Interviewer: The target is an Lcl C-terminal domain-containing protein from Nitrospinota.

Target sequence: MTEQARFVDNGNGTITDNKLQLMWKKTDSFQDTKKWQNWFRGHEYMQIVNLEKFGGFDDWRFPYEDEAFSLLELDKTNKDKYGDDIYLDAVFEPGSAGVTWTEDVKESAALVVQYEDGVKVWPSQYANLNMAVRLCRNLT

Starting nanobody sequence: QLQLVESGGGLVQAGGSLRLSCTASGSIYPGGWFRQGPGKEREFVAYISSSGSFTYYADSVKGRFTISRDNAKNTLYLQMNSLKSEDTAVYYCAALAGLDTLEAVWGKGTRVTVSS

The two are predicted to dock like this:
Amino acid sequence: MTEQARFVDNGNGTITDNKLQLMWKKTDSFQDTKKWQNWFRGHEYMQIVNLEKFGGFDDWRFPYEDEAFSLLELDKTNKDKYGDDIYLDAVFEPGSAGVTWTEDVKESAALVVQYEDGVKVWPSQYANLNMAVRLCRNLT
Amino acid sequence: QLQLVESGGGLVQAGGSLRLSCTASGSIYPGGWFRQGPGKEREFVAYISSSGSFTYYADSVKGRFTISRDNAKNTLYLQMNSLKSEDTAVYYCAALAGLDTLEAVWGKGTRVTVSS
């Protein structure tokens, strides 16, 4: 038995994160829409996911920096949308953007975490090329 | 090179209304409004998609401010109702000049002062 595996695939497109006490979507916004999302359009995607009550929930949100960065695991391997290796647990659906927007903002920029190399960048909130968001929610 | 010019700022009493305009020298794609209050960082106010079909607002202005656009006139608008003293700021228009641009073009700003 794994005493408490960090990630549990709930079988409905949601992943329980026992380390952070969060729930993640198994797919990101690129996988769901086949379109890149700037920071604002990522919030439109979030609103749609909540209106549809994905997984039975309506409280999906952007992750914060520490939550998004915690998904980077150097001993894990997954594939992004180009088939390149990223440091993301295999429980998440392969073919993601390999990055996520966060709710951390500064001026007209927002923080992005990249899973190919663990780099944190601050692109313009208007930037959309290769950008996507992985939504989460609090378990409680 | 795309240029944006804001207008419509001024002095208004709390509870009042103002309408800001942002006129572009050419076509604009998604756009928005930001503001910078005294001693504060610039903050997001409102966003509108290229077609106008999607809008998004900061929580502090939701229900009071409305962003709109007139693509025939290359103009964005911000209707500001129920103004509060904390809305006092320089308001900046920002927009993308094309679908492949990574950075917004910014106006020089228009000053809004809300007196109580």

Designer: Every structure and outcome here is a computational prediction about the interface, not a measurement.

Interviewer: Take L96Q, numbering sequentially along each chain. If we swap it in, does the binder hold onto the target any differently?

Designer: Not really; the predicted hold is about the same. The binder's Leu96 rests against the target's Tyr126, and glutamine does too. It is more polar than leucine but similar in size, so its methylene groups can probably cover the ring about as well. With nothing gained, we keep leucine.

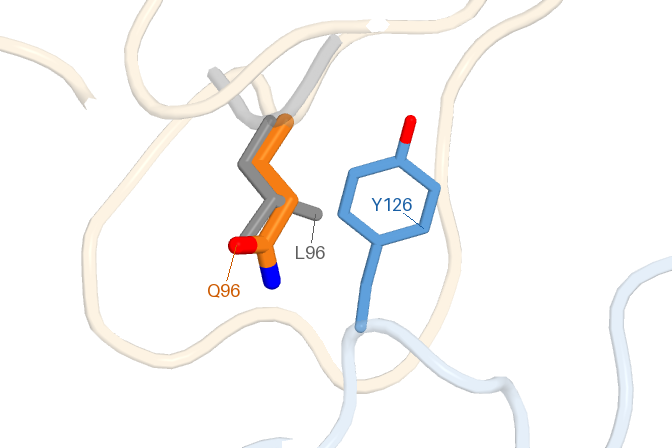
L96Q beside target Tyr126, with the old side chain in gray, the new one in orange and the target in blue. In every panel, a dashed line is a polar contact in that particular model; the description keeps to bonds found in a majority of the models.

Interviewer: Tell me if A94V compromises binding.

Designer: Yes, predicted binding is compromised. The binder's Ala94 only grazes target Tyr126, and with valine there is no reliably placed complex, so I can't describe new contacts. Valine branches close to the backbone, and my inference is that this position lacks the room. Alanine stays.

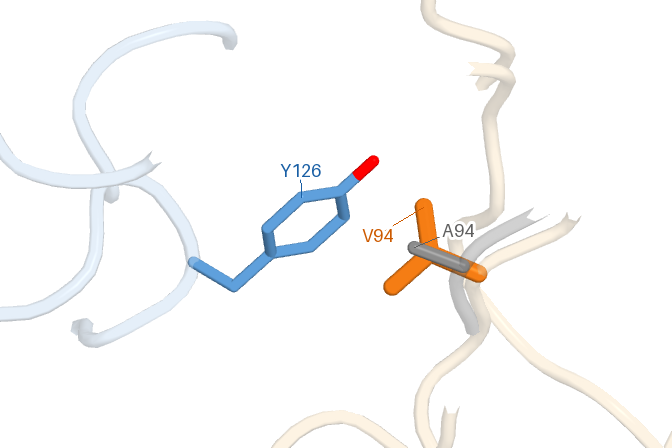
A94V, shown with target Tyr126.

Interviewer: Is complex formation with the target favoured or disfavoured by G32M?

Designer: Strongly disfavoured, in the prediction. The binder's Gly32 makes a backbone hydrogen bond to target Tyr126, whereas the methionine variant has no dependable binding arrangement. Having no side chain, glycine lets another residue come right up to the main chain. Methionine may obstruct that approach, and we don't carry it forward.

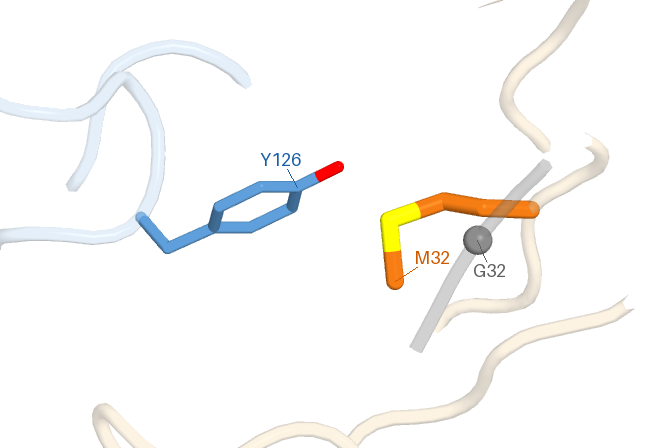
G32M and the target's Tyr126.

Interviewer: With G32F at that same position, does the binder hold on any differently?

Designer: Yes, it is predicted to hold far less well. Again the binder can't be placed with confidence, so there is no assurance that the backbone bond to target Tyr126 survives. A flexible chain and a rigid ring both fare badly, which suggests that bulk is the trouble. We keep Gly32.

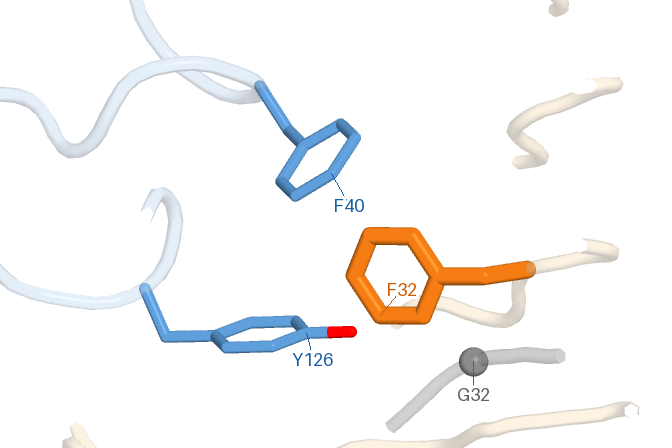
G32F, with target Phe40 and Tyr126.

Interviewer: Does Y47F compromise binding?

Designer: Yes, computed binding suffers badly. The binder's Tyr47 hydrogen-bonds to target Asn38 and lies against target Phe40 and Tyr126. Phenylalanine retains the ring and drops only the hydroxyl, yet it leaves the complex uncertain. The hydroxyl seems to matter in this design, perhaps through that bond or by helping to seat the ring. Tyrosine stays.

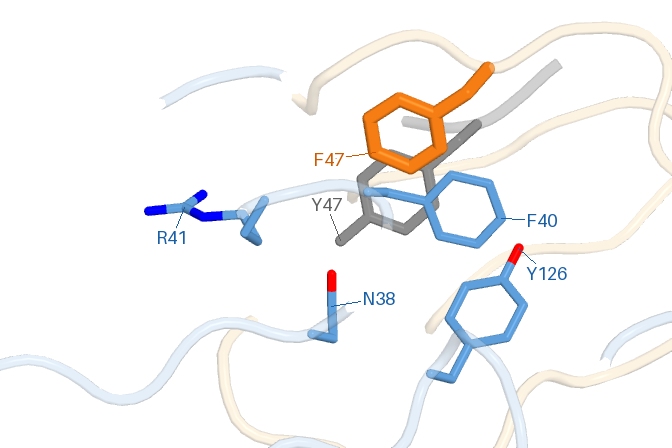
Y47F among target Asn38, Phe40, Arg41 and Tyr126.

Interviewer: Does G31V favour or disfavour the complex?

Designer: It is predicted to disfavour it heavily. The binder's Gly31 has only a glancing contact with target Tyr126, and the valine variant settles into no trustworthy position. So light a contact hardly explains the loss. Possibly valine restricts the backbone and disturbs the neighbouring Gly32. We retain glycine.

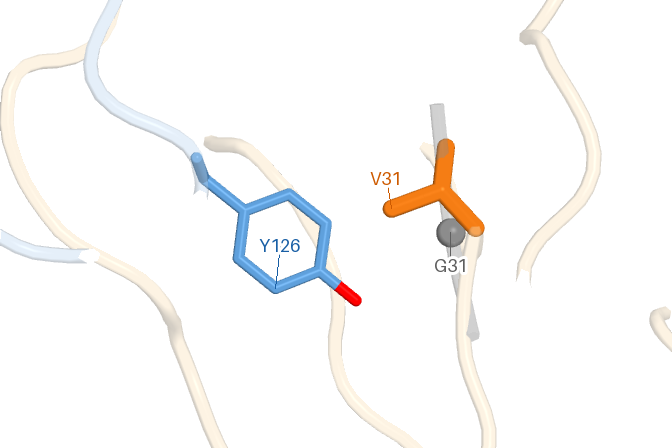
G31V laid onto the earlier design's pose, with target Tyr126.

Interviewer: If we put in S49N, does the hold on the target change?

Designer: Yes, the modelled hold weakens. The binder's Ser49 just brushes target Arg41. Asparagine is also polar but needs more space, which may be scarce here. That is a guess, because the variant gives no reliable structure of the complex to inspect. Serine remains.

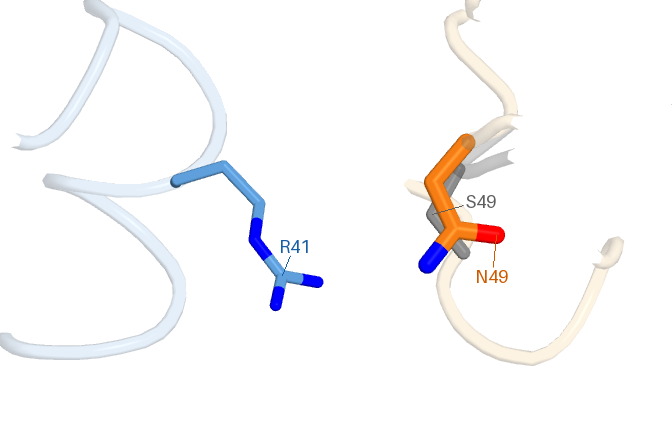
S49N, shown with target Arg41.

Interviewer: Tell me whether Y47I compromises binding.

Designer: Yes, severely, according to the prediction. Isoleucine is hydrophobic, but it lacks both the flat ring that meets target Phe40 and Tyr126 and the hydroxyl that reaches target Asn38. How this variant would sit is unclear. Hydrophobicity alone appears insufficient, and the starting sequence is still the best design so far.

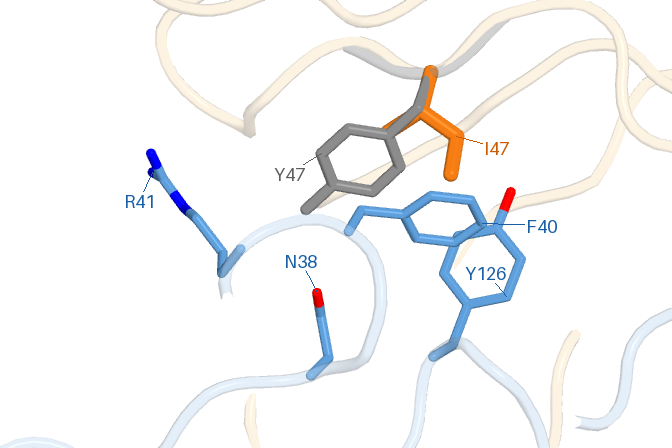
Y47I laid onto the earlier design's pose, with target Asn38, Phe40, Arg41 and Tyr126.

Interviewer: Is complex formation favoured or disfavoured by A104P?

Designer: Favoured, and by a large predicted margin. The binder's Ala104 sits against target Tyr126, and proline keeps the same partner. Elsewhere, the salt bridge from binder Arg42 to target Glu107 disappears, so the contacts alone don't account for the gain. Proline offers more nonpolar surface and constrains the backbone, which might hold the loop in a shape that suits the tyrosine. The A104P variant becomes the best design so far.

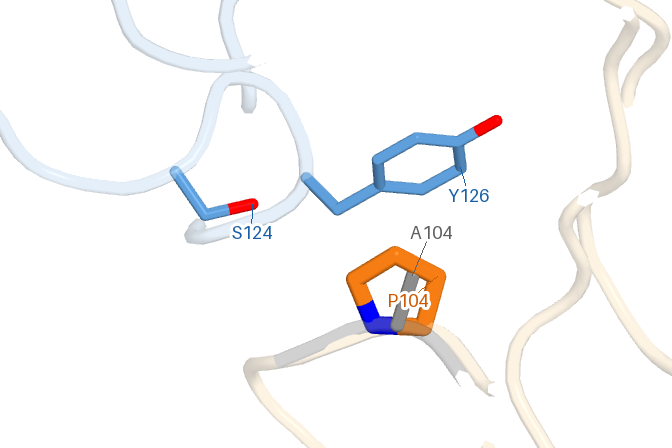
A104P, with target Ser124 and Tyr126.

Interviewer: If we add P30E to that, does the binder hold on any differently?

Designer: Yes, it is expected to hold on better. The binder's Pro30 scarcely meets target Tyr126. Glutamate lies against that residue and also hydrogen-bonds to target Asn38, while binder Tyr47 gains contact with target Arg41. Glutamate plausibly suits this spot because it has a carbon stem for the ring and a carboxylate that can accept a bond from an amide. We carry P30E forward with A104P.

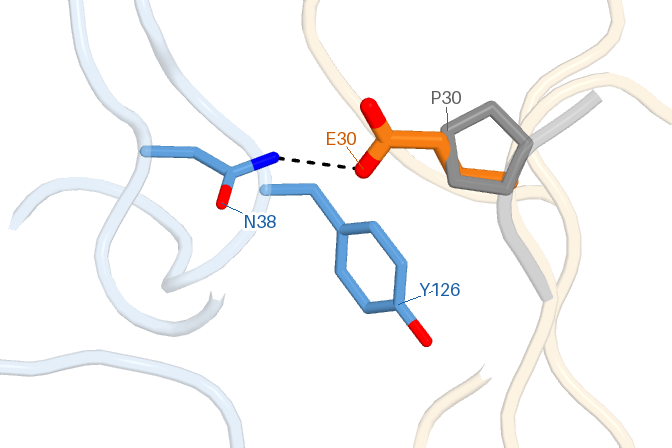
P30E, with target Asn38 and Tyr126.

Interviewer: In that background, does Y47L compromise binding?

Designer: Yes, predicted binding falls sharply. The binder's Tyr47 now lies against target Phe40, Arg41 and Tyr126, without its earlier bond to Asn38. Leucine keeps Phe40 and Tyr126 but gives up Arg41. Binder Glu30 gains a salt bridge to that arginine, and binder Phe54 picks up target Phe40. However, target Tyr126 loses both its packing with Glu30 and its bond to the backbone of binder Gly32. I infer that Tyr47 helps organise its neighbours, and that the new contacts can't make up for disturbing them. We keep it.

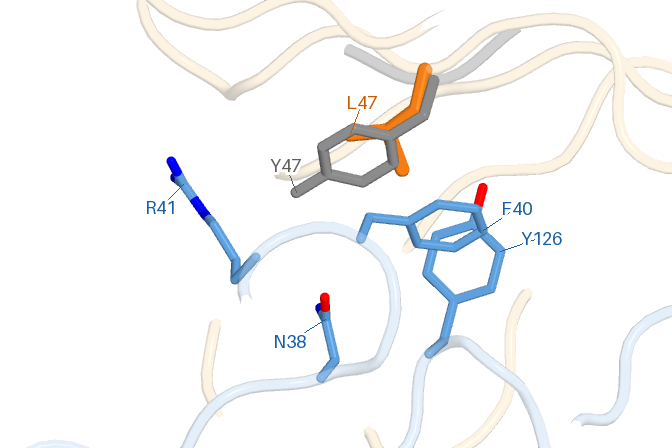
Y47L among target Asn38, Phe40, Arg41 and Tyr126.

Interviewer: Is the complex favoured or disfavoured by L96F?

Designer: Strongly disfavoured, as modelled. Leucine and phenylalanine both lean on target Tyr126, so the contacts offer no explanation. Since glutamine is tolerated here in the starting design, size or shape seems a likelier limit than polarity, and a broad, rigid ring may fit poorly. The binder keeps Leu96.

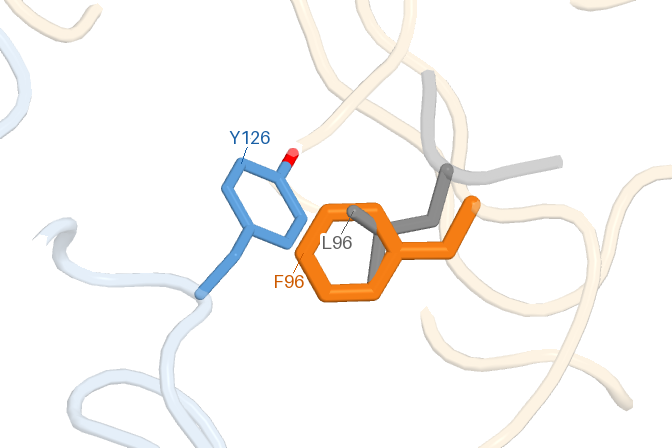
L96F beside target Tyr126.

Interviewer: Swap in G31R. Is the hold any different?

Designer: Yes, the binder is predicted to lose some hold. Arginine, like glycine, only skims target Tyr126, and the changes appear elsewhere. Binder Phe54 gains contact with target His43, and binder Ala94 gains a backbone hydrogen bond to Tyr126, but binder Tyr47 comes away from target Arg41 and Tyr126. Taken with the valine result, this suggests that a sizeable side chain at position 31 unsettles the surrounding fit. Glycine stays.

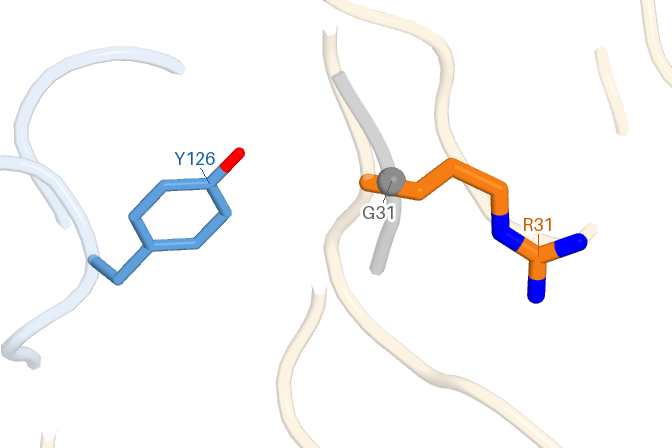
G31R, shown with target Tyr126.

Interviewer: Tell me if L102Q compromises binding.

Designer: It doesn't; it strengthens predicted binding. The binder's Leu102 makes only faint contact with target Ser124, Tyr126 and Ala127. Glutamine settles against Ala127 and hydrogen-bonds to the backbone of target Asn128 and Leu129, as well as to the Asn128 side chain. Loops often leave backbone groups free to pair, and an amide can both donate and accept hydrogen bonds, which probably explains its advantage over leucine. L102Q joins the best design so far.

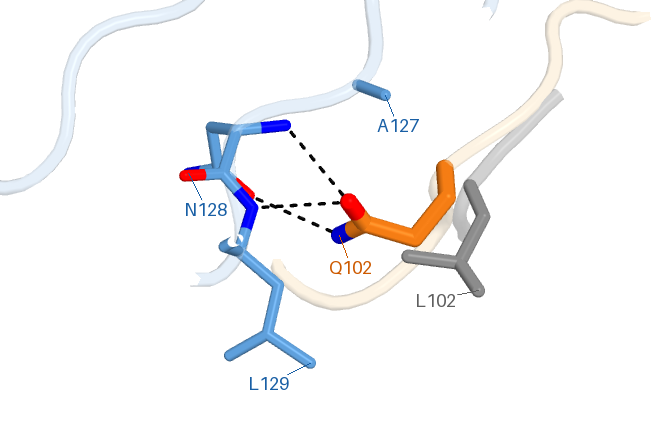
L102Q, with target Ala127, Asn128 and Leu129.

Interviewer: Does Y47Q favour or disfavour complex formation?

Designer: It greatly disfavours it in the prediction. Of the tyrosine's packing against target Phe40, Arg41 and Tyr126, glutamine retains only Phe40, though it forms a hydrogen bond to Tyr126. The binder also moves on the target. Its Glu30 no longer rests on Tyr126, and its Gly31 and Gly32 lose the backbone bonds they make to that residue in the best design so far. A new polar contact apparently can't replace the support that tyrosine gives, so Tyr47 stays.

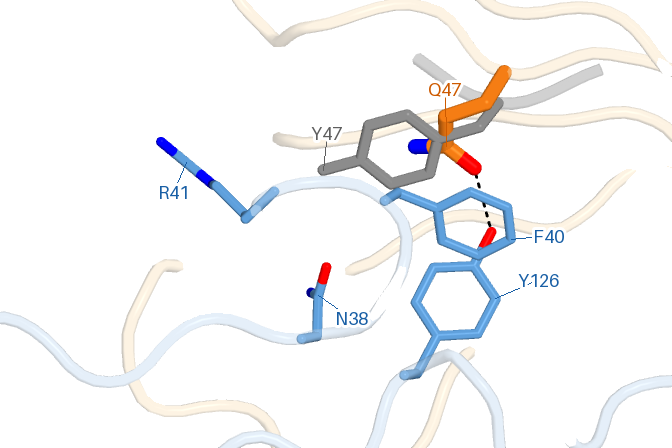
Y47Q among target Asn38, Phe40, Arg41 and Tyr126.

Interviewer: Which design comes out best overall?

Designer: P30E+L102Q+A104P. Its predicted binding is far better than that of the starting design, and its interface is modelled with confidence.

Final sequence: QLQLVESGGGLVQAGGSLRLSCTASGSIYEGGWFRQGPGKEREFVAYISSSGSFTYYADSVKGRFTISRDNAKNTLYLQMNSLKSEDTAVYYCAALAGLDTQEPVWGKGTRVTVSS

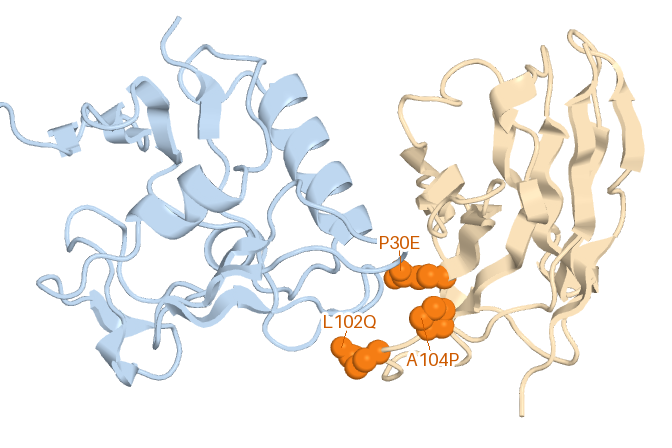
The whole final complex, with the target in pale blue, the binder in pale orange and the side chains changed by P30E+L102Q+A104P as orange spheres.

Interviewer: So what does this target want from a binder?

Designer: Above all, the predictions favour a close fit around target Tyr126. The binder's Gly31 and Gly32 offer it backbone hydrogen bonds, while Glu30, Phe34, Tyr47, Ala94, Leu96 and Pro104 surround it. Among the residues compared, that means glycine at 31 and 32, a small side chain at 94, a medium one such as leucine or glutamine at 96, and proline at 104.

They also favour tyrosine at 47, which links that site to Phe40 and Arg41 on the target's helix. Polar side chains do well where they find partners in the target's loops: glutamate at 30 for Asn38, and glutamine at 102 for Asn128 and Leu129. The binder's aromatic Phe44, Phe54 and Tyr56 cover more of the helix, and its Trp106 meets target Ser108, though no variant tests those positions.

The changes to avoid, on these predictions, are added bulk at binder positions 31, 32, 49 and 94, phenylalanine at 96, and replacement of Tyr47, even by phenylalanine. They favour preserving the fit around target Tyr126 over gaining a salt bridge or hydrogen bond at its expense.